# Tuning a nanobody against a clostridial excisionase-family protein

A leucine on the target sits where the starting nanobody's CDR1 and CDR2 loops meet, its side chain covered by greasy neighbors and its backbone held by a hydrogen bond. It belongs to an excisionase-family DNA binding domain protein from Clostridia. All structures and binding effects here are predicted by computer, and none is an experimental finding.

Target: MRLGDLRDLPPFLTVEEAAELLRLKKRTAYDLVARGEIPSVRLGRFIRIPAASVIRMARLGELEEGGAGPEKHNS

Starting nanobody (122 residues): QVQLQESGGGLVQAGGSLRLSCAASGTIFSILVMGWYRQAPGKERELVASINFLGIAEYADSVKGRFTISRDNAKNTVYLQMNSLKPEDTAVYYCAVLAVTSSSTGRLREYWGQGTQVTVSS

Predicted complex (target, then binder):
């Protein structure tokens, strides 16, 4: 599989696009969206995943893995 | 602008174990997926294992139960624990990282390590 391409991520992803991006099986991605573990928004009747939310979660997940951080800071 | 430093490869007898490491450094805003691919001579590069920022891992069928991928997000480092190695696991192993290159722009880039040789003798 060729993986050298630079990609522009659309501002909103379908569930299938998010699955491909995060190397998830489609079924798993739908389950995670349904449980709120992947952020989603309603755009009309459709469910979409804001790319910025996924990117932010990835940064915050890096901070939270360091322990059971009980501190909640706004900012 | 991201550099990947792989380590842990080498020569091992069948049934043995190795642990590969790959540390990502440089200008990184966010890492979505880290993983390992391998390429044996005369074959196409294939995914071995990946792990995303949620901690969800995927494995090639040929390595399930023998290999374990893990991730230390504080160090931007991915590990591949390879147990019960077989001669068919012999390949160059490449670390790959799917990262966002700037703040919230959503521009993605895939970065690749130089590869580390794993050789499993019978």
């Amino acid at each position: 599989m060729r993986l050298g391409d630079l990609r522009d991520l659309p501002p909103f992803l379908t569930v299938e696009e998010a699955a491909e991006l995060l190397r998830l099986k489609k079924r798993t991605a739908y389950d995670l969206v349904a449980r709120g573990e992947i952020p989603s928004v309603r755009l009309g009747r459709f469910i979409r995943i804001p790319a910025a939310s996924v990117i932010r979660m990835a940064r915050l997940g890096e901070l939270e893995e360091g322990g059971a951080g009980p501190e909640k800071h706004n900012s | 602008q991201v550099q990947l430093q792989e380590s842990g490869g080498g020569l091992v007898q069948a049934g043995g174990s190795l642990r590969l490491s790959c540390a990502a450094s440089g200008t990184i805003f966010s890492i979505l997926v880290m993983g390992w691919y391998r390429q044996a001579p005369g074959k196409e590069r294939e995914l071995v294992a990946s792990i995303n920022f949620l901690g969800i891992a995927e494995y090639a069928d040929s390595v399930k139960g023998r290999f374990t991928i893990s991730r230390d997000n504080a160090k931007n480092t991915v590990y591949l624990q390879m147990n019960s190695l077989k001669p068919e696991d012999t390949a160059v192993y490449y670390c790959a990282v799917l990262a966002v290159t700037s703040s919230s722009t959503g521009r993605l880039r895939e970065y690749w390590g130089q590869g580390t040789q794993v050789t499993v003798s019978s």

Numbering runs sequentially along each chain rather than by an antibody scheme. The leucine is the target's Leu22, touched by the binder's Val33, Asn52 and Phe53. Nearby, CDR1 rests against the target helix carrying Ile55, Ala58 and Arg59, while CDR3 pairs backbone to backbone with the target's Arg7 and Leu9. Every mutation is in the binder, and each trial is built on and compared with the current lead, initially this starting design.

Trial 1. p.Ile56Tyr is predicted to improve binding. In CDR2, isoleucine touches the target's Leu24 and Leu32. Tyrosine keeps both and extends to Thr28 and the tail residues Lys72, His73 and Asn74, while the binder's Leu54 and Gly55 gain backbone hydrogen bonds to Lys72. The larger ring seems to give the target's tail a surface to settle on. This variant becomes the current lead.

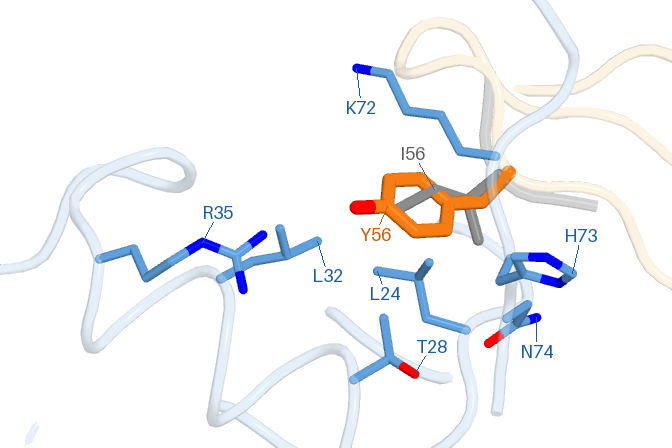
p.Ile56Tyr among the target's Leu24, Thr28, Leu32 and Lys72, with the old side chain gray, the new one orange and target residues blue. Here and below, any dashes link polar atoms that lie close in one sampled model; the text goes by what most predictions agree on, which may be fewer bonds.

Trial 2. Given p.Leu98Arg, the model would expect improved binding. This CDR3 leucine only grazes the target's Leu3 and Leu21, whereas arginine hydrogen bonds to the backbone of the target's Glu20 and Leu21. Those bonds apparently outweigh the like charge of the target's nearby Arg23. Arg98 joins Tyr56 in the current lead.

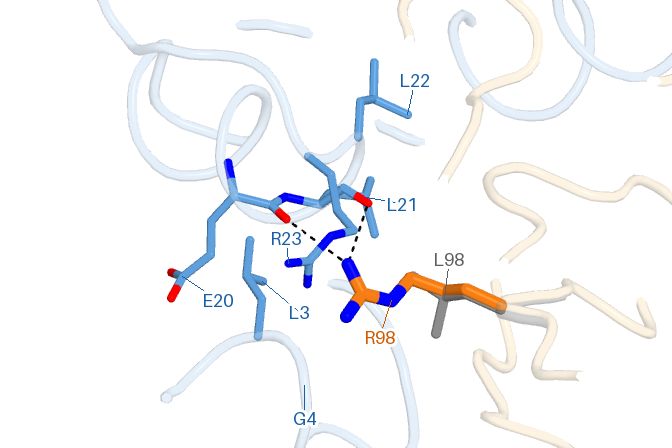
p.Leu98Arg beside the target's Glu20, Leu21 and Arg23.

Trial 3. In the p.Phe29Ala + p.Leu54Phe + p.Tyr56Lys variant, predicted recognition of the target is far poorer than in the current lead. No reliable binding arrangement emerges. The changes remove Phe29's ring from the target's Ile55 and Arg59, enlarge the side chain against its Ile38, and put a charge by its Leu24 and Leu32. Any of them could be responsible.

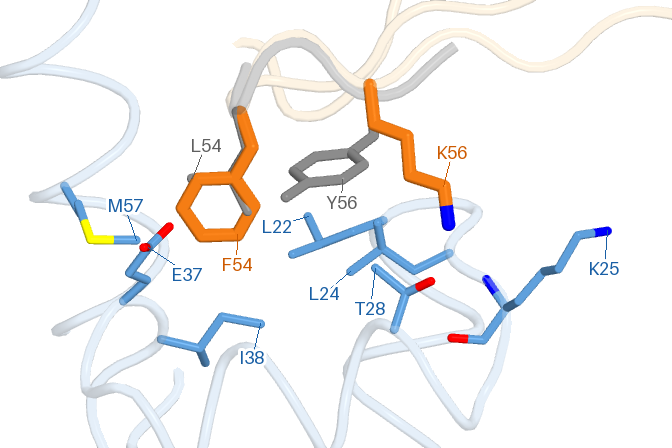
p.Leu54Phe and p.Tyr56Lys, overlaid on the earlier pose, near the target's Leu24, Thr28 and Ile38.

Trial 4. p.Glu110Arg is predicted to impair binding severely. The CDR3 glutamate merely brushes the target's Gly4, yet with arginine the model cannot place the nanobody confidently. So light a contact does not explain the result, though a new positive charge may be unwelcome near a strand bearing the target's Arg2 and Arg7.

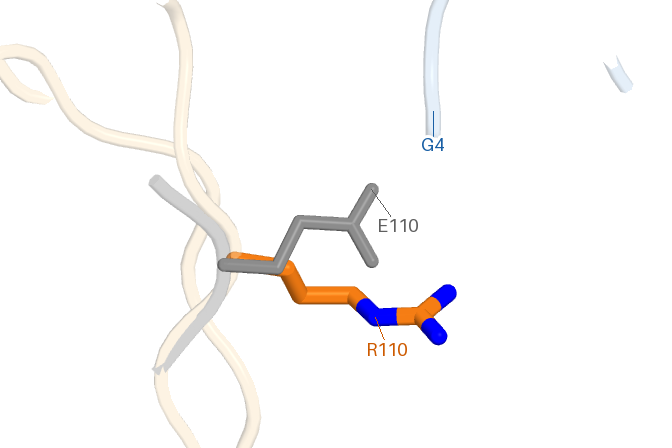
p.Glu110Arg, overlaid on the earlier pose, near the target's Gly4.

Trial 5. Given p.Leu54Val, the model would expect greatly diminished binding. Leucine at this CDR2 position leans on the target's Ile38. Valine loses that contact and only skims the target's Leu32 and Lys72. It is just as nonpolar, but one carbon shorter and branched next to the backbone, so the likely problem is reach.

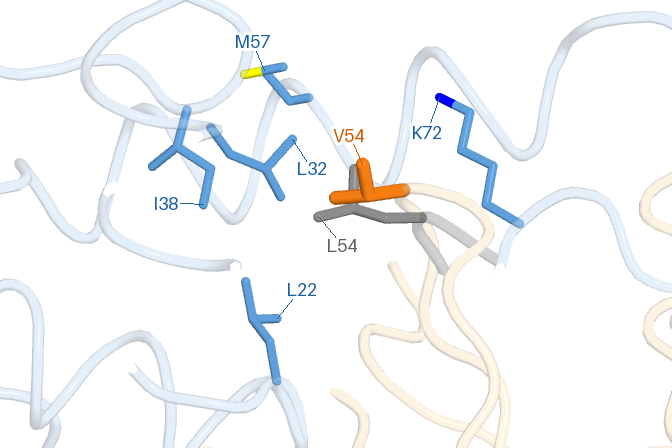
p.Leu54Val with the target's Leu32, Ile38 and Lys72.

Trial 6. In the p.Val33Ala variant, modelled recognition falls far below that of the current lead. Valine in CDR1 nestles against the target's Leu22 and Arg23. With alanine the nanobody docks differently, and position 33 meets the target's Leu3 instead. Valine's two methyl groups may help fix the original orientation.

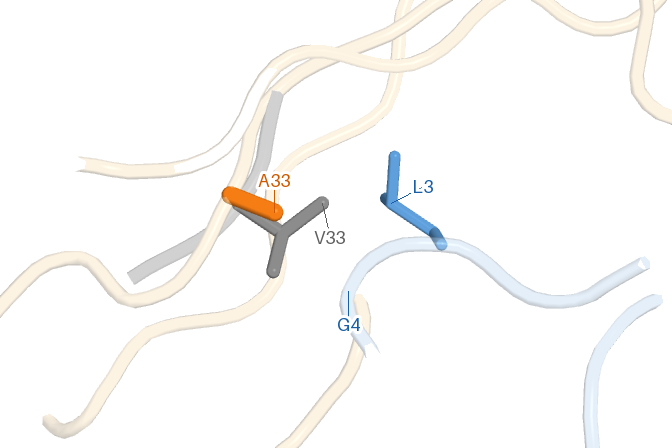
p.Val33Ala near the target's Leu3 and Gly4, with the old binder overlaid on the new pose.

Trial 7. p.Phe53Tyr is expected to make little difference to binding. Either ring at this CDR2 position lies against the target's Leu22, Val54, Met57 and Ala58. The hydroxyl fits but finds no hydrogen bond partner on the target, which suggests that the shared ring does the work. The current lead keeps Phe53.

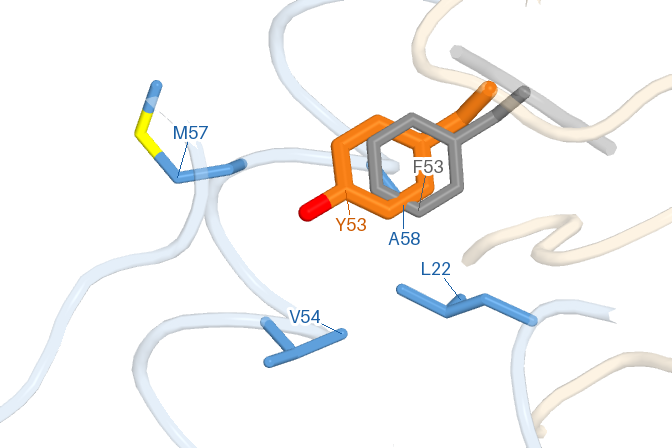
p.Phe53Tyr against the target's Leu22, Val54, Met57 and Ala58.

Trial 8. Given p.Leu32Gln, the model would expect much weaker binding. The CDR1 leucine touches the target's Leu21, while glutamine shifts toward its Leu22 and Ala58, a poor setting for a polar amide. The disturbance spreads: the binder's Ser30 loses its hydrogen bond to the target's Ile55 backbone, and the binder's Glu58 its salt bridge to the target's Arg23. A new hydrogen bond from the binder's Tyr37 to Arg23 evidently cannot compensate.

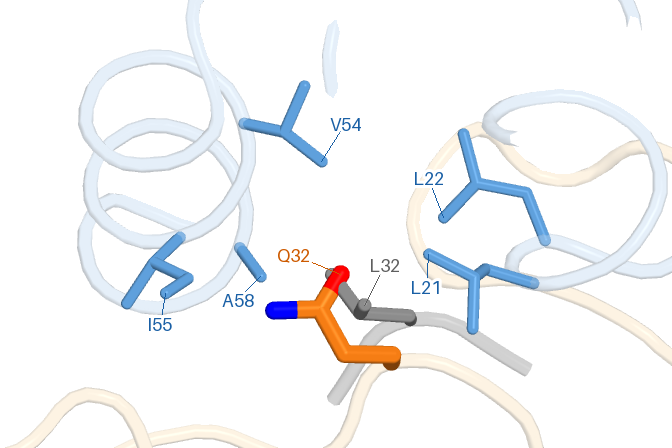
p.Leu32Gln with the target's Leu21, Leu22 and Ala58.

Trial 9. In the p.Ser30Asp + p.Asn52Asp + p.Arg107Gln variant, recognition is predicted to be far poorer, with no dependable docking. Ser30 and Asn52 hydrogen bond to the backbone of the target's Ile55 and Leu22, respectively, while Arg107 only brushes its Arg7 and Asp8. Aspartate normally cannot donate a hydrogen bond and is costly to bury, a plausible cause, although no mutation is tested alone.

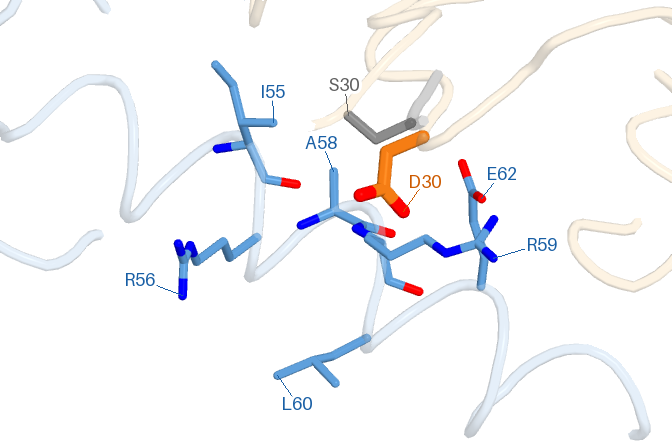
p.Ser30Asp, overlaid on the earlier pose, near the target's Ile55, Ala58 and Arg59.

Trial 10. p.Gly106His + p.Arg109Tyr + p.Glu110Tyr is predicted to improve binding. His106 retains glycine's backbone bond to the target's Leu9 and adds a ring against its Ala51, Ala52 and Ile55. Tyr109 replaces a positive charge near the target's Arg7 with a ring against its Leu3 and Leu6. Tyr110, where glutamate hardly touched, pairs with the backbone of the target's Gly4 and Asp5 and hydrogen bonds to Arg7. CDR3 appears to fit the strand more fully, but the credit cannot be divided. All three enter the current lead.

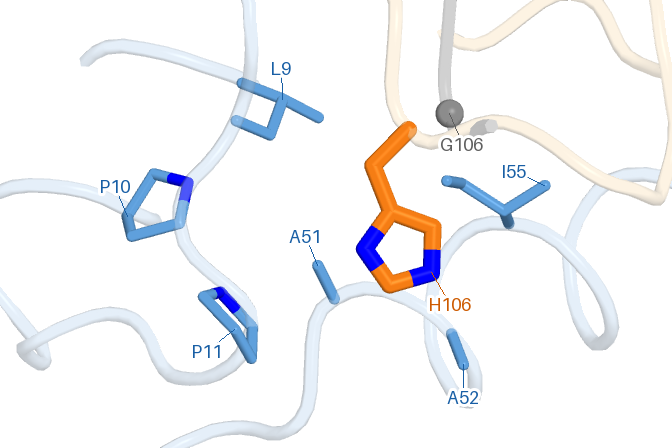
p.Gly106His beside the target's Leu9, Ala51, Ala52 and Ile55.

Trial 11. Given p.Leu108Gln, the model would expect diminished binding. Glutamine preserves this CDR3 position's backbone bond to the target's Arg7 and its contact with Leu9, but loses Leu21. The binder's Tyr110 also gives up its backbone bond to the target's Asp5. A nonpolar side chain between the two target leucines seems to steady the loop.

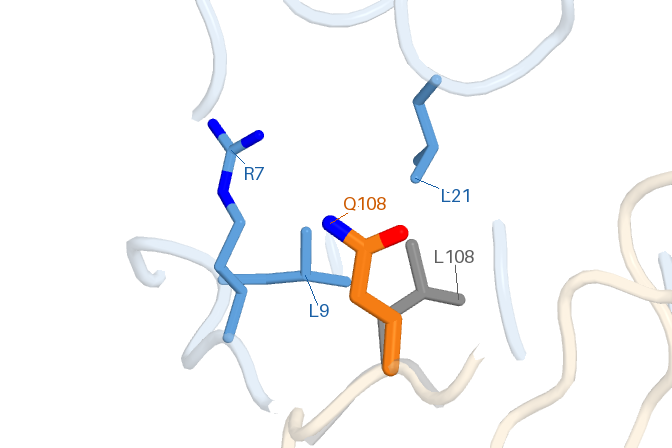
p.Leu108Gln with the target's Arg7, Leu9 and Leu21.

Trial 12. In the p.Phe29Ile + p.Ile31Val + p.Tyr56Lys variant, computed recognition is far poorer than in the current lead, and no convincing complex forms. Ile31 scarcely meets the target's Ala58, so suspicion falls on the lost rings: Phe29 against the target's Ile55 and Arg59, and Tyr56, which now also hydrogen bonds to its Arg35. Positions 29 and 56 change together, as in trial 3, so their effects remain entangled.

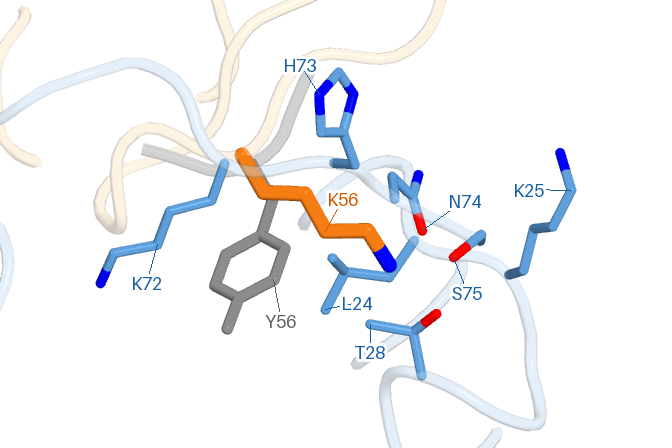
p.Tyr56Lys, overlaid on the earlier pose, near the target's Leu24, Thr28 and Lys72.

Trial 13. p.Leu54Trp is expected to impair binding severely. Leucine touches the target's Ile38 and bonds through its backbone to the target's Lys72, whereas tryptophan leaves the model without a trustworthy pose. The rigid double ring may be too bulky. Taken with valine, this points to a space that is particular about size and shape.

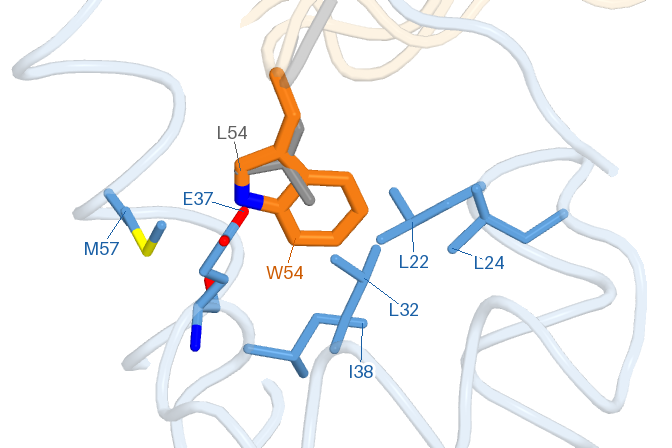
p.Leu54Trp, overlaid on the earlier pose, near the target's Leu32, Glu37 and Ile38.

Trial 14. Given p.Ile31Phe, the model would expect essentially unaltered binding. Isoleucine in CDR1 only skims the target's Ala58. With phenylalanine, the backbone here hydrogen bonds to the target's Glu62, but the binder's Phe29 loses its hold on the target's Ile55 and Arg59. The gain may offset the loss, and Ile31 stays.

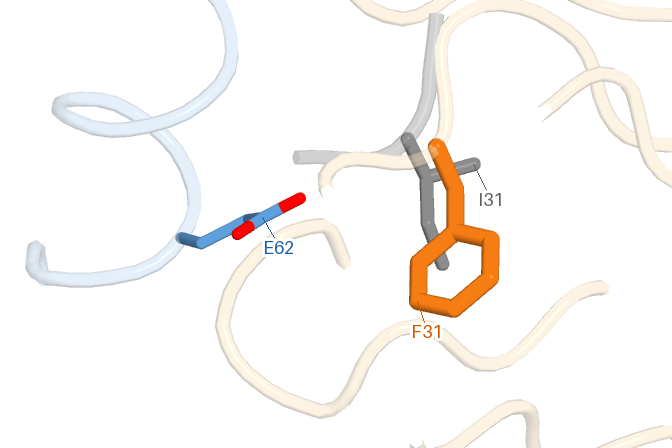
p.Ile31Phe beside the target's Glu62.

Trial 15. In the p.Gly55Pro variant, predicted recognition is about equal to that of the current lead. Proline keeps this CDR2 position's backbone bond to the target's Lys72 and adds contact through its ring, while the binder's Leu54 slips off the target's Ile38. That looks like an even trade, and Gly55 remains.

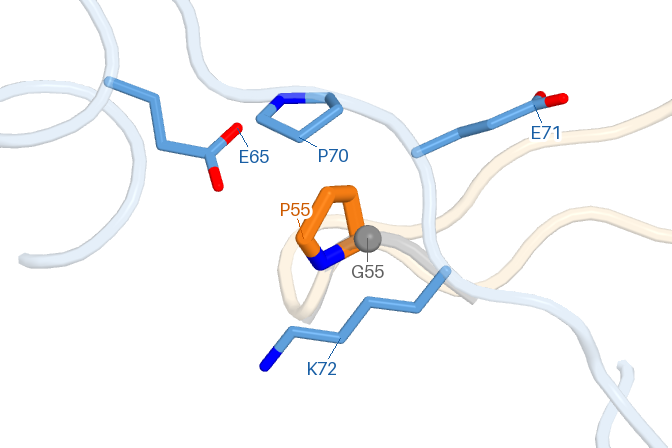
p.Gly55Pro with the target's Pro70, Glu71 and Lys72.

Trial 16. p.Phe29Tyr + p.Asn52Arg + p.Leu108Phe is predicted to impair binding severely, and the model finds no credible placement. Each mutation enlarges a side chain already in contact: Phe29 with the target's Ile55 and Arg59, Asn52 with its Leu22, and Leu108 with its Leu9 and Leu21. Crowding is a reasonable guess, but no single culprit can be named.

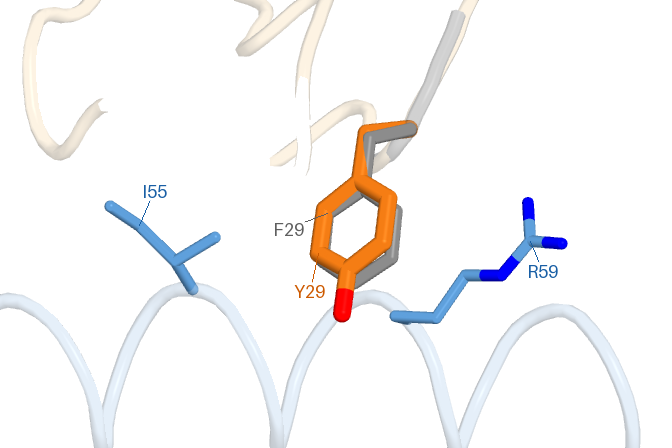
p.Phe29Tyr, overlaid on the earlier pose, near the target's Ile55 and Arg59.

Trial 17. Given p.Glu58Asp + p.Arg98Leu + p.His106Gly, the model would expect diminished binding. The shorter Asp58 loses the salt bridge to the target's Arg23. Leu98 gives up arginine's backbone hydrogen bonds and a salt bridge to the target's Glu20, and Gly106 has no side chain to meet its Ala51, Ala52 and Ile55. The result agrees with trial 2, although all three losses could contribute.

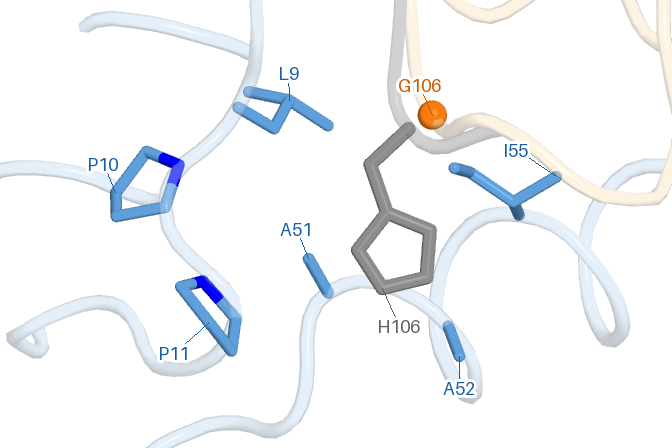
p.His106Gly beside the target's Leu9, Ala51, Ala52 and Ile55.

Trial 18. In the p.Leu108Val variant, modelled recognition roughly matches that of the current lead. Valine keeps the backbone bond to the target's Arg7 and still touches its Leu9 and Leu21. Set against glutamine, this suggests that nonpolar character matters more here than length. Leu108 is retained.

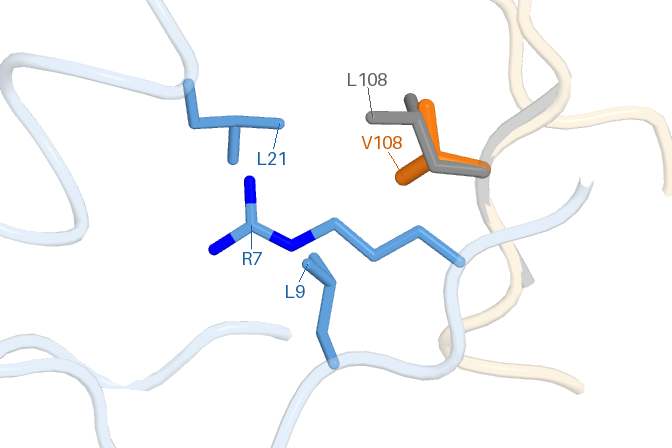
p.Leu108Val with the target's Arg7, Leu9 and Leu21.

Trial 19. p.Leu54Met is expected to leave binding much as it is. Methionine preserves the contact with the target's Ile38 and the backbone bond to its Lys72, and also reaches its Leu32 and Glu37. A slim, flexible chain seems to offer the reach valine lacks without tryptophan's bulk. With no clear gain, Leu54 stays.

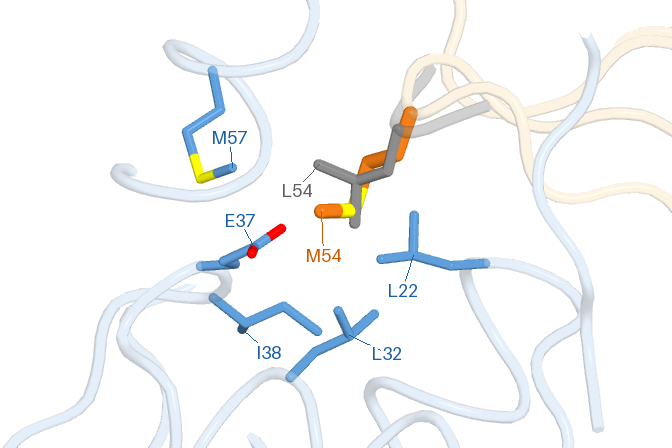
p.Leu54Met against the target's Leu32, Glu37 and Ile38.

The best design overall comes from trial 10 and carries p.Ile56Tyr + p.Leu98Arg + p.Gly106His + p.Arg109Tyr + p.Glu110Tyr. It is predicted to bind far better than the starting nanobody, with a confidently modelled interface.

Final nanobody: QVQLQESGGGLVQAGGSLRLSCAASGTIFSILVMGWYRQAPGKERELVASINFLGYAEYADSVKGRFTISRDNAKNTVYLQMNSLKPEDTAVYYCAVRAVTSSSTHRLYYYWGQGTQVTVSS

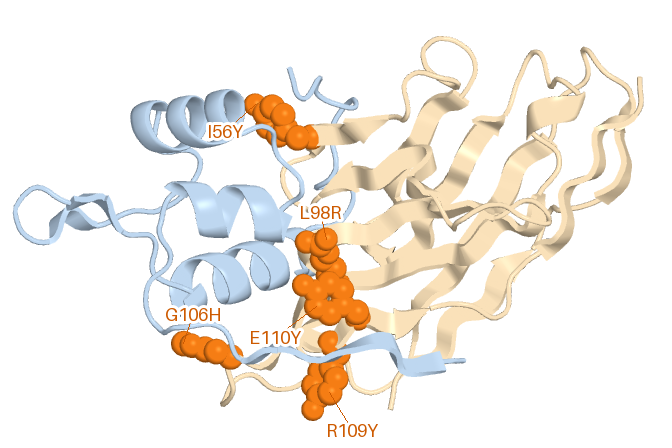
The whole final complex, with the target pale blue, the binder pale orange and the side chains that differ from the start as orange spheres.

So what does this target want? Around its Leu21, Leu22 and Ile38, the predictions favor well-fitted nonpolar side chains on the binder: leucine at 32, valine at 33, phenylalanine or tyrosine at 53, and leucine or methionine at 54. They favor tyrosine at 56, bridging the target's Leu24 and Leu32 to its tail, and arginine at 98, bonding to its Glu20 and Leu21. The binder's Phe29, Ser30, Asn52 and Glu58 also sit in the interface, but never change alone, so their individual worth is uncertain.

Along the target's N-terminal strand, the predictions favor CDR3 backbone pairing, with leucine or valine at 108 and, as a set, histidine at 106 and tyrosines at 109 and 110. They argue against glutamine at 32 or 108, alanine at 33, valine or tryptophan at 54, and arginine at 110.